# Reading mutations in a minibinder against Protease II

The target is Protease II from Gynuella sunshinyii, possibly a single domain of it.

Target sequence: MPIIIILTASSAQAEGLTEFRMKLKAERFRPISVTMSGTQSLVKLPNENWQFQLMADGSWAGIEETSEFSVQQNQVLPVHFQSDSHFSFFSEKKEITFDRQNNKISITVDKDQRTLDLKAAVFDPHSYQIHLANQIREGKSDIEFQVIRYKRPLIYSYQVVGEEWLNTATGKLLTVKVRQVRGVDKKEDYFVWLAKDYGYIPIQFEHYKKDKIIDRIEMISGTFDGKPIQGSR

Starting minibinder: MRRRRRRELTEEDERFLEELRSFYAAFWFRALMDNPDPSIMSKADELVDEVIEAILYDNSLEEARRLMRKFFKELRKLYREAF

In silico complex, binder last:
Amino acid sequence: MPIIIILTASSAQAEGLTEFRMKLKAERFRPISVTMSGTQSLVKLPNENWQFQLMADGSWAGIEETSEFSVQQNQVLPVHFQSDSHFSFFSEKKEITFDRQNNKISITVDKDQRTLDLKAAVFDPHSYQIHLANQIREGKSDIEFQVIRYKRPLIYSYQVVGEEWLNTATGKLLTVKVRQVRGVDKKEDYFVWLAKDYGYIPIQFEHYKKDKIIDRIEMISGTFDGKPIQGSR
Amino acid sequence: MRRRRRRELTEEDERFLEELRSFYAAFWFRALMDNPDPSIMSKADELVDEVIEAILYDNSLEEARRLMRKFFKELRKLYREAF
């Protein structure tokens, strides 16, 4: 009696993170036209945690921010965030430590210190992007969570608008467009595009006031799993 | 509607505007990264507009410098209160 062993090859690996690097351009169009360039990356550390890094540098500012987080049971668990920024008129250092053994968040901004209670859905200023990507990948259409930056956690709220092809410097990319809800002012719109074929990483942000674009952040180039991010045509 | 005539900019005015742009850009980029209350950027934009108007219409670099010092002070205050 032959035994038929059916090997179901899952073409979808476990929903894991993939390393990426991208060059970004940020523009503000009004009231003054200004531009800044930077990079962001996600890399796996030797300790099996992940590091998200943002770097921007120019004649008037330098910013370096680093987020370390772990992934357990498909959940993003922040570990540590630091920010070192230098502007022509001030500098600032931030550090946020997520102590899960004691359920505390320790925050240091220069010499100011505070401690808050740690909650399961509180993210640092960069690891939240990975959580958002995971929520979108899971098919969620209304997403809300907290991000801690200094004084208190802030609520971040997102609503899926739909899928669309986005023209980028790397070609056309299939994206999920989301609206970020900020406060009660219905005259301002905030949109994020997440690249479906590249792990739902955010590749574009736009801010509108009364249907006029105010600022934009866009990916100029990048790599995903060591390969160029490349759209069609 | 504004009826004042726009004055011609000097090299000193242009250097001052570049300094203003640098301060504004630094604040804007930090606010963009930190995702602040929209009213905070609206306040920064109002302050910038006051400085620009002083340069373009008031024919007084001293008034523009005074407004720039006000802009810098208020912007630092807004940053520390918002973040």
């Amino acid at each position: 009696m032959p035994i038929i062993i059916i090997l179901t090859a899952s073409s979808a690996q476990a929903e894991g993170l993939t390393e990426f690097r991208m060059k970004l351009k940020a523009e503000r169009f009004r009231p003054i036209s200004v531009t800044m360039s930077g990079t962001q990356s996600l890399v796996k550390l030797p300790n099996e945690n992940w590091q998200f890094q943002l770097m921007a540098d120019g004649s008037w500012a330098g910013i370096e921010e680093t987020s370390e987080f772990s992934v357990q049971q498909n959940q993003v668990l922040p570990v540590h965030f630091q920010s070192d920024s230098h502007f022509s008129f001030f500098s600032e250092k931030k550090e946020i430590t997520f102590d899960r053994q004691n359920n505390k968040i320790s925050i240091t901004v220069d010499k100011d210190q505070r401690t808050l209670d740690l909650k399961a859905a509180v993210f640092d200023p960069h690891s939240y992007q990975i959580h958002l990507a995971n929520q979108i990948r899971e098919g969620k259409s209304d997403i809300e969570f907290q991000v801690i930056r200094y004084k208190r956690p802030l609520i971040y709220s997102y609503q899926v608008v739909g899928e669309e092809w986005l023209n980028t410097a790397t070609g056309k990319l299939l994206t999920v467009k989301v609206r970020q809800v900020r406060g009660v002012d219905k005259k301002e719109d905030y949109f994020v595009w997440l690249a479906k074929d590249y792990g739902y990483i955010p590749i574009q942000f736009e801010h509108y006031k009364k249907d006029k674009i105010i600022d934009r952040i866009e990916m100029i180039s990048g790599t995903f799993d060591g390969k160029p991010i490349q759209g069609s045509r | 509607m504004r009826r004042r005539r726009r004055r011609e900019l000097t090299e000193e005015d242009e250097r001052f505007l570049e300094e203003l742009r640098s301060f504004y850009a630094a604040f804007w980029f930090r606010a963009l990264m930190d995702n602040p209350d929209p009213s905070i950027m609206s306040k920064a934009d109002e302050l910038v507009d006051e400085v620009i108007e002083a340069i373009l219409y008031d024919n007084s670099l001293e008034e523009a410098r005074r407004l720039m010092r006000k802009f810098f002070k208020e912007l630092r205050k807004l940053y520390r209160e918002a973040f």

Every structure and effect described here is a prediction, and none rests on a binding measurement.

## 1. What do S22E, R30K and P36V do to the starting binder?

Result: Predicted affinity increases, and this mutant becomes the baseline. In binder helix 1, E22 lies against target W60, as serine did. K30 keeps arginine's salt bridge to target E92, gives up its bonds to E65 and S83, and meets the F87 and F90 rings. In the following loop, V36 loses proline's faint contact with target R182. No single mutation can take the credit.

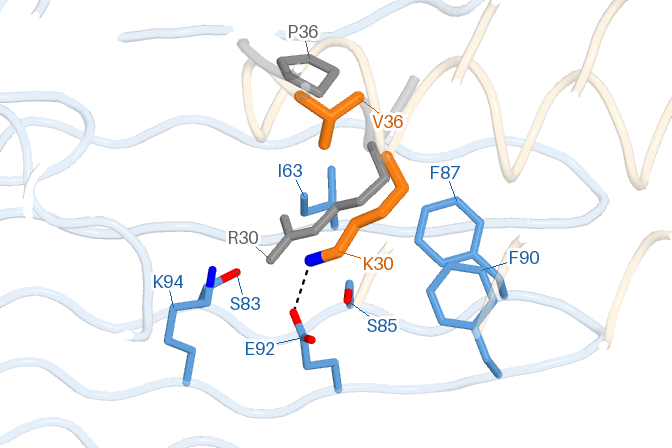
R30K and P36V near target F87, F90 and E92, with old side chains gray, new ones orange and target residues blue. These views use one predicted model apiece and draw its polar contacts as dashes; the text follows the consensus of the predictions, so the two can differ.

## 2. Does removing a charge with E22Q matter?

Result: The rank is essentially unchanged, so E22 stays. Glutamine rests against target W60 just as glutamate does, suggesting that this contact does not need the charge.

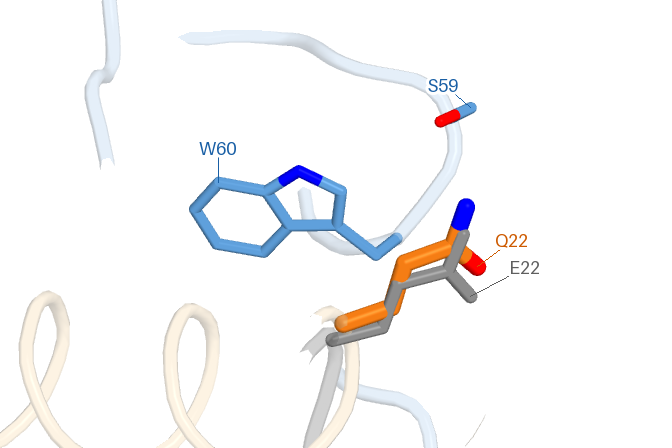
E22Q beside target S59 and W60.

## 3. How does M41Y fare in helix 2?

Result: The mutant ranks worse and is dropped. Methionine only grazes target R28, whereas tyrosine settles against it. Aromatic rings often pair well with arginine, so the contacts do not explain the decline.

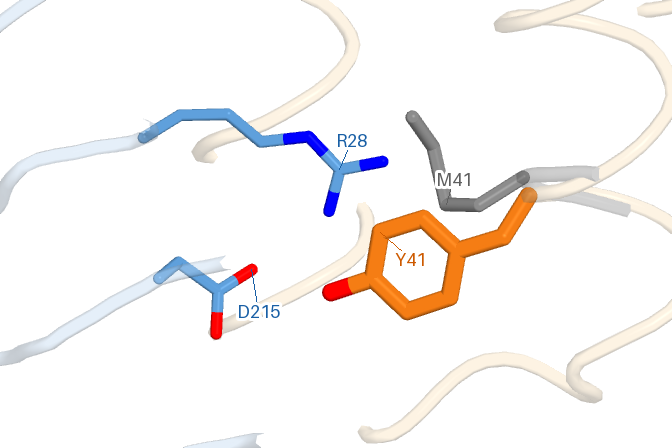
M41Y with target R28 and D215.

## 4. What follows from W28H in helix 1?

Result: Predicted affinity increases, making this the new baseline. Tryptophan lay across target A26, E27, R28 and V34 and hydrogen-bonded to D215. The smaller histidine contacts only target R28, with a hydrogen bond. The binder also shifts, bringing its R15, E18 and E19 against target W60. The benefit may come from letting the whole helix reseat.

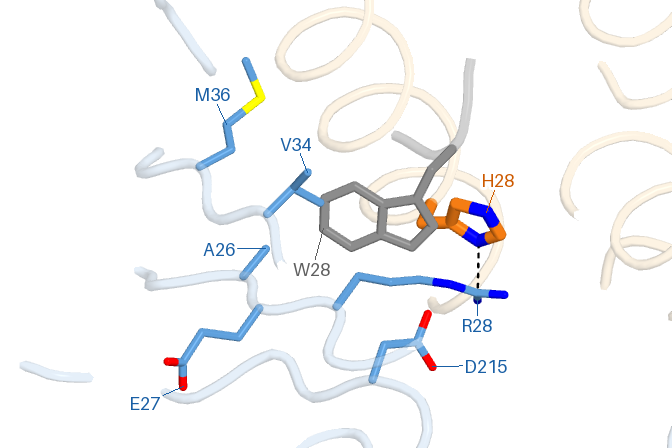
W28H among target A26, R28, V34 and D215.

## 5. Where do E18S, K30H and Y79D take the design?

Result: It ranks far worse, and the baseline stands. In helix 1, S18 leaves target W60, while H30 stays against I63 but loses the salt bridge that lysine now makes with E65. In helix 3, D79 gives up tyrosine's hydrogen bond to target S85 and its contact with F87 and F90. It pairs with target K94 but sits near the like-charged E92. The lost salt bridge and aromatic packing are both plausible causes.

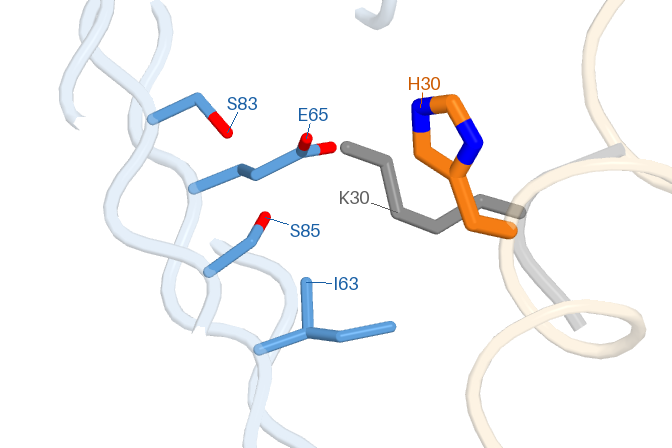
K30H with target I63, E65, S83 and S85.

## 6. What if E18D shortens a helix 1 side chain?

Result: Predicted affinity holds about level, and E18 is retained. Aspartate scarcely reaches target W60, and binder R21 loses its hydrogen bond to the target S33 backbone. Neither contact appears essential.

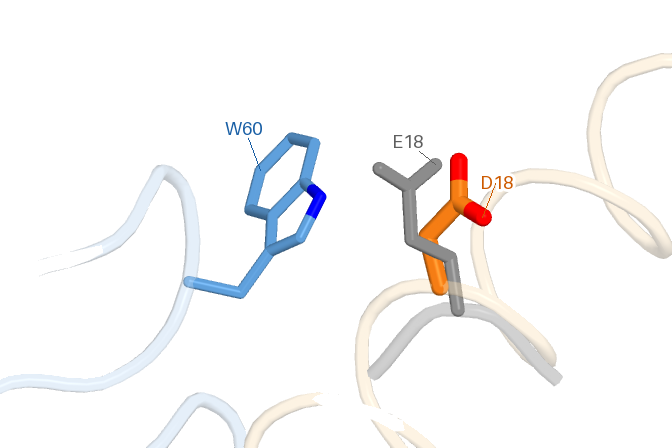
E18D next to target W60.

## 7. How does R76K, one positive residue for another, compare?

Result: This mutant ranks worse and is set aside. In helix 3, lysine keeps arginine's contact with target F90, adding a hydrogen bond to the S91 backbone and a salt bridge to D110. Helix 1, however, loses contacts with target W60, I63 and F89. Those distant losses may outweigh the local gains.

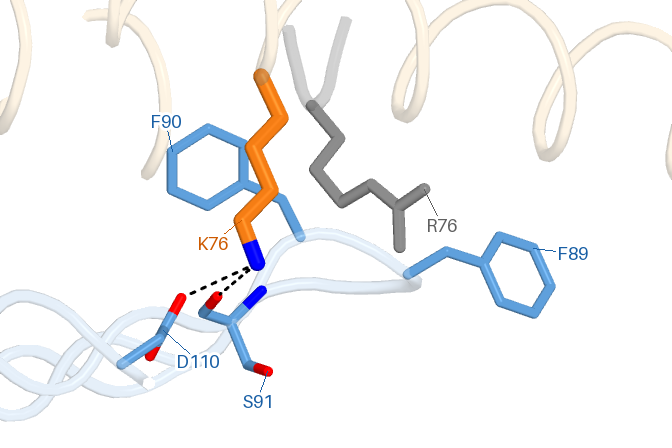
R76K near target F90, S91 and D110.

## 8. What comes of R15K, K30R and L32K, all in helix 1?

Result: The design ranks far worse, with no reliably placed complex, and none is kept. In the baseline, R15 touches target W60, K30 pairs with E65, and L32 nestles among Y190, F205 and I217. A charge in that largely hydrophobic patch is a likely problem, though this mutant cannot isolate it.

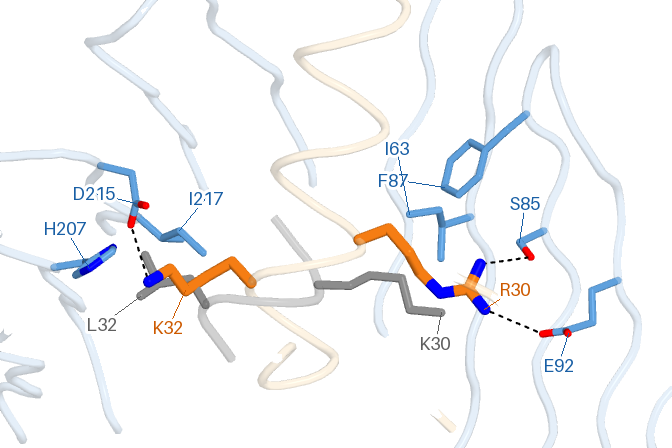
L32K and K30R with target I63, F87, E92, D215 and I217.

## 9. How does helix 1 respond to R15I, E22V and F23I?

Result: Predicted affinity decreases sharply, so the baseline remains. I15 loses target W60. V22 still touches that ring but lacks the hydrogen bonds glutamate now makes to the target backbone at S59, W60 and A61. I23 keeps target F87 but trades F89 and F90 for W60 and S88. Both the polar anchoring and the ring-to-ring packing may matter.

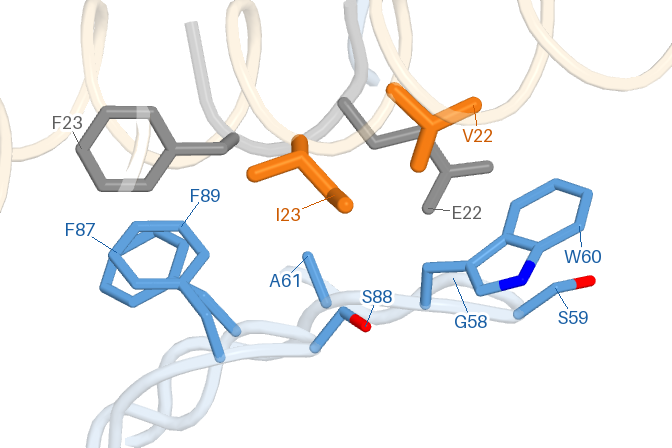
E22V and F23I with target S59, W60, A61, F87 and F89.

## 10. And E19V, R21F and Y24F along the same helix?

Result: The mutant ranks about the same and is not adopted. V19 loses a hydrogen bond to target S88 but adds contact with F89. F21 exchanges a bond to the target S33 backbone for contact with I32. F24 keeps tyrosine's neighbors, target P31, I32 and V34, and adds R28. New nonpolar contact may offset the lost hydrogen bonds.

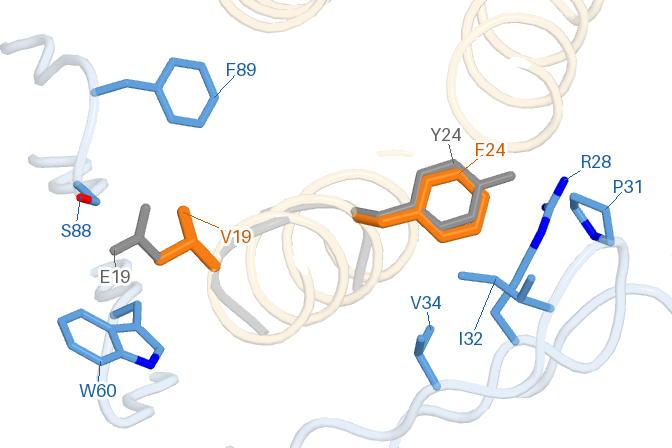
Y24F and E19V with target R28, I32, V34, W60 and S88.

## 11. What does a larger side chain, A26V, do in helix 1?

Result: Predicted affinity hardly moves, and alanine stays. Valine keeps the contacts with target M36, I63 and F87 and also reaches A61. This nonpolar site seems to accept a little more bulk without rewarding it.

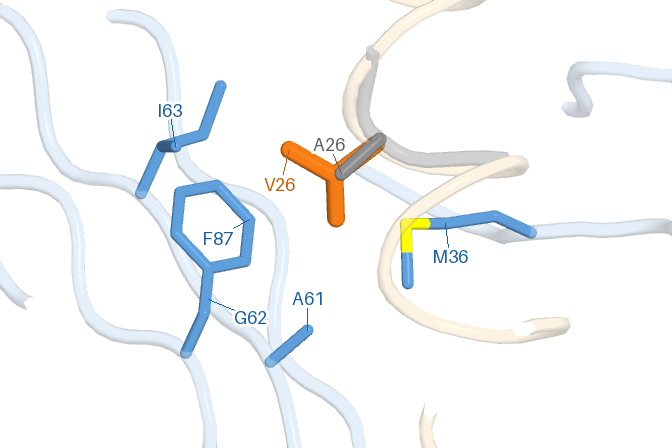
A26V among target M36, A61, I63 and F87.

## 12. What is the effect of E19M, Y24P and P38R?

Result: The rank is far worse, and all are discarded. M19 keeps target W60 but loses S88. P24 slips off target P31 and I32, and a proline, lacking a backbone NH, could distort helix 1. In helix 2, R38 abandons proline's contacts with target R182 and Y190 for a salt bridge to E188, close to the positive K209. The separate costs are unknown.

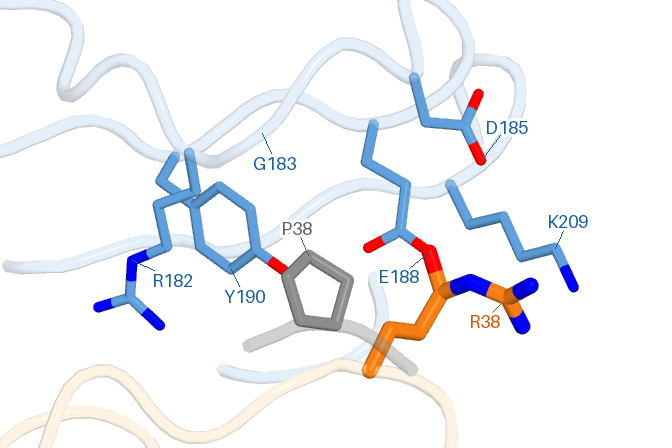
P38R near target R182, E188, Y190 and K209.

## 13. How do L32Y, D45A and R76Q, one in each helix, combine?

Result: A large decrease in predicted affinity leaves the baseline in place. Y32 occupies leucine's site by target Y190, F205 and I217 and adds a hydrogen bond to the E206 backbone. A45 loses the salt bridge to target R28, while Q76 still touches F90. Helix 1 also loses contacts with target W60, I63 and F89. The missing salt bridge and a displaced helix could both contribute.

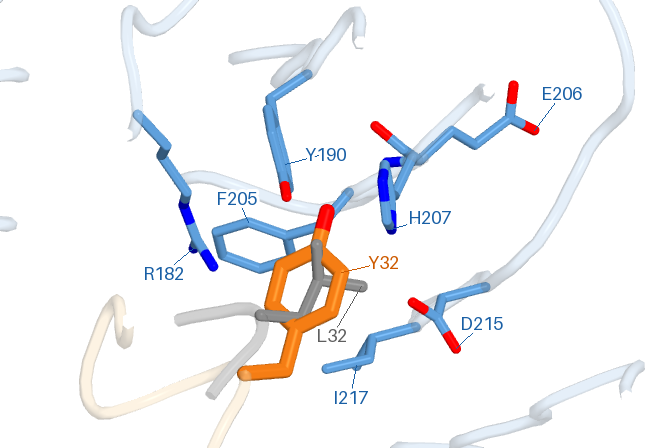
L32Y with target Y190, F205, E206, H207 and I217.

## 14. What does L32F do by itself?

Result: It ranks worse, so leucine remains. Phenylalanine reaches target E206 and H207 but loses R216 and the hydrogen bond from its own backbone to R182. Further back along helix 1, binder R15 leaves target W60 and binder F23 leaves target F89. Since the tyrosine and lysine mutants also ranked worse, this site may favor leucine's size and nonpolar character.

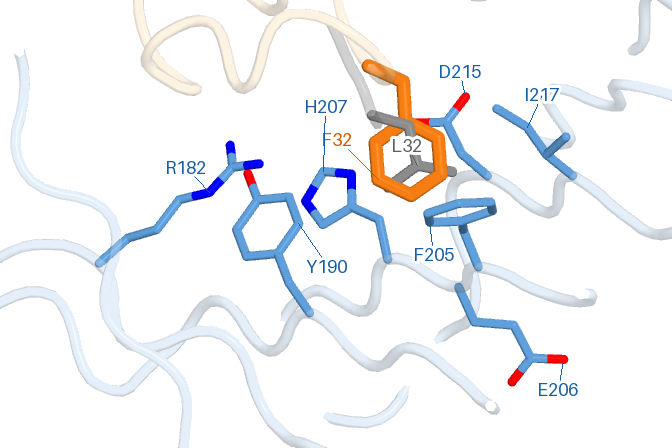
L32F with target R182, Y190, F205, H207 and I217.

## 15. What happens with A26R, S42P and R76Y?

Result: This mutant ranks far worse and is rejected, and its position on the target is too uncertain to read contacts from. Before mutation, A26 faces target M36, I63 and F87, S42 brushes K209, and R76 lies on F90. A long, charged arginine may not fit where valine did, and proline may disturb helix 2.

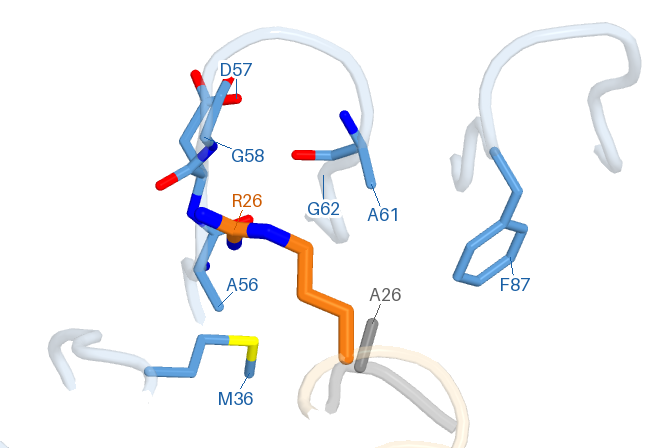
A26R with target M36, A56, A61 and F87.

## 16. What does E18S do on its own?

Result: There is no appreciable change in rank, and the baseline is kept. Serine hydrogen-bonds to target W60 where glutamate leaned against it. With aspartate also tolerated, position 18 looks permissive. That points to K30H, Y79D or their combination as the likelier trouble in mutant 5.

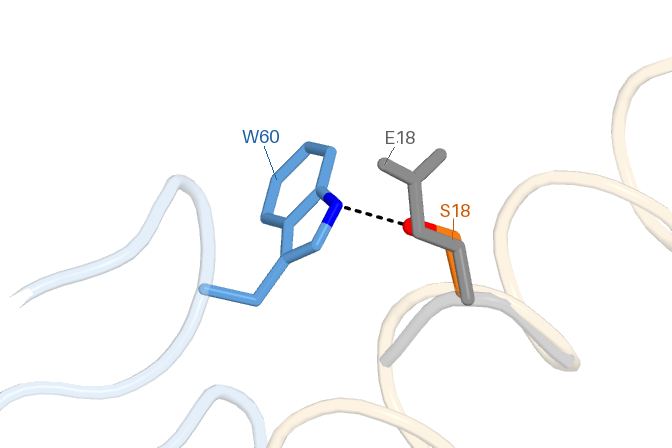
E18S beside target W60.

## 17. How do R21L, L75F and R80Q change the picture?

Result: Predicted affinity increases, and all three enter the baseline. In helix 1, L21 keeps target V34 but loses the bond to the S33 backbone. In helix 3, leucine at 75 had no stable partner, whereas F75 meets target F87 and F89. Q80 gives up salt bridges to target E92 and D110. The added aromatic packing is an appealing explanation, but it is not tested alone.

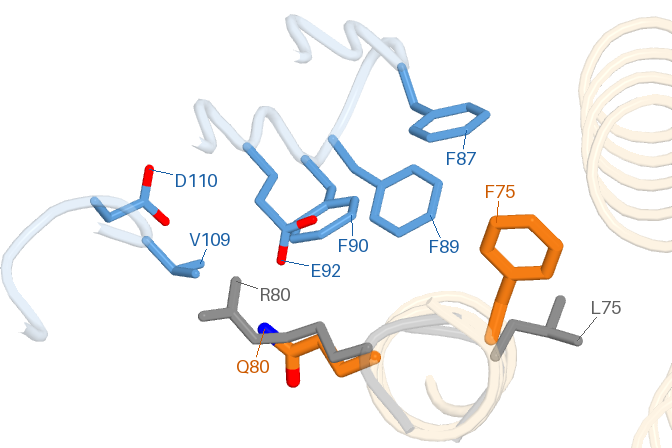
R80Q and L75F with target F87, F89, E92 and D110.

## 18. What about F23L, D34H and N35G?

Result: The mutant ranks worse and is not carried forward. L23 retains target W60, F87 and F89 but loses A61. In the binder loop after helix 1, H34 exchanges a salt bridge to target R149 and a bond to R182 for hydrogen bonds to E65 and Y156. G35 leaves target I155 and Y156, bonding through its backbone to Y128 and Q180. The rearranged loop may fit less well, though F23L could share the blame.

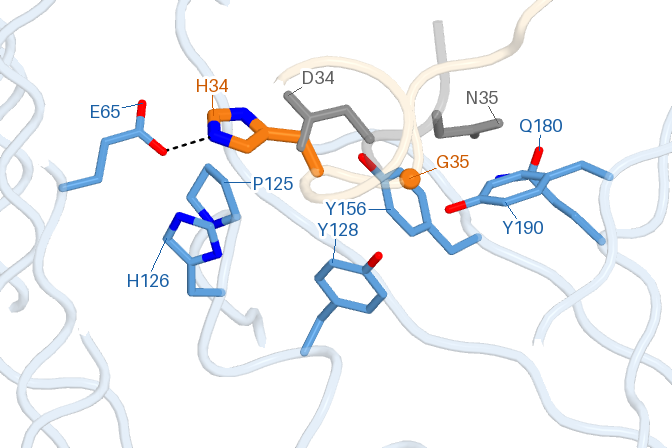
D34H and N35G with target E65, P125, Y128, Y156 and Q180.

## What does this target want from a binder?

The best design is mutant 17, carrying R21L, S22E, W28H, R30K, P36V, L75F and R80Q. It ranks far better than the start, and its interface is predicted with confidence.

Final sequence: MRRRRRRELTEEDERFLEELLEFYAAFHFKALMDNVDPSIMSKADELVDEVIEAILYDNSLEEARRLMRKFFKEFRKLYQEAF

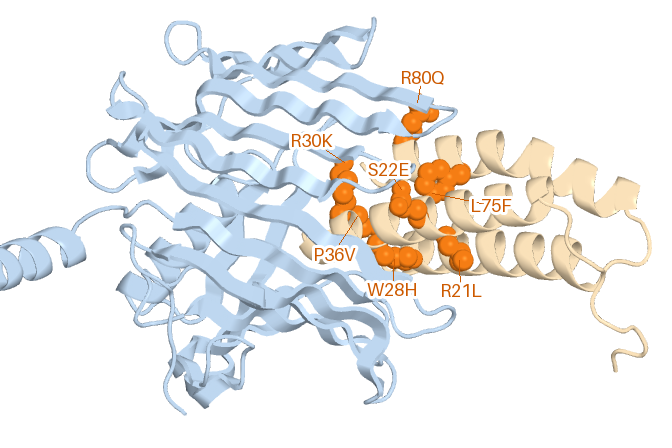
The final complex, with the target pale blue, the binder pale orange and side chains that differ from the start as orange spheres.

The predictions favor a helix 1 with a well-fitted nonpolar face. Binder L32 sits against target Y190, F205 and I217, alongside binder F29 and M33, which were never varied. Position 26 accepts alanine or valine. At 28, histidine is preferred to tryptophan, the only improvement traced to a single mutation. Aromatic rings at binder positions 23, 75 and 79 cover the target's F87, F89 and F90, although their support comes from combined mutants.

The favored design surrounds this packing with polar anchors. Binder E22 bonds to the target backbone around W60, K30 pairs with target E65, D34 with target R149, and D45 with target R28. Binder position 18 is forgiving, while arginine is preferred to lysine at 76.

The predictions argue against phenylalanine at 32 and tyrosine at 41. Less directly, they warn against charges at 26, 32 or 79 and new prolines within the helices. An extra local contact is not enough: a mutation must be judged by how the whole binder sits afterward.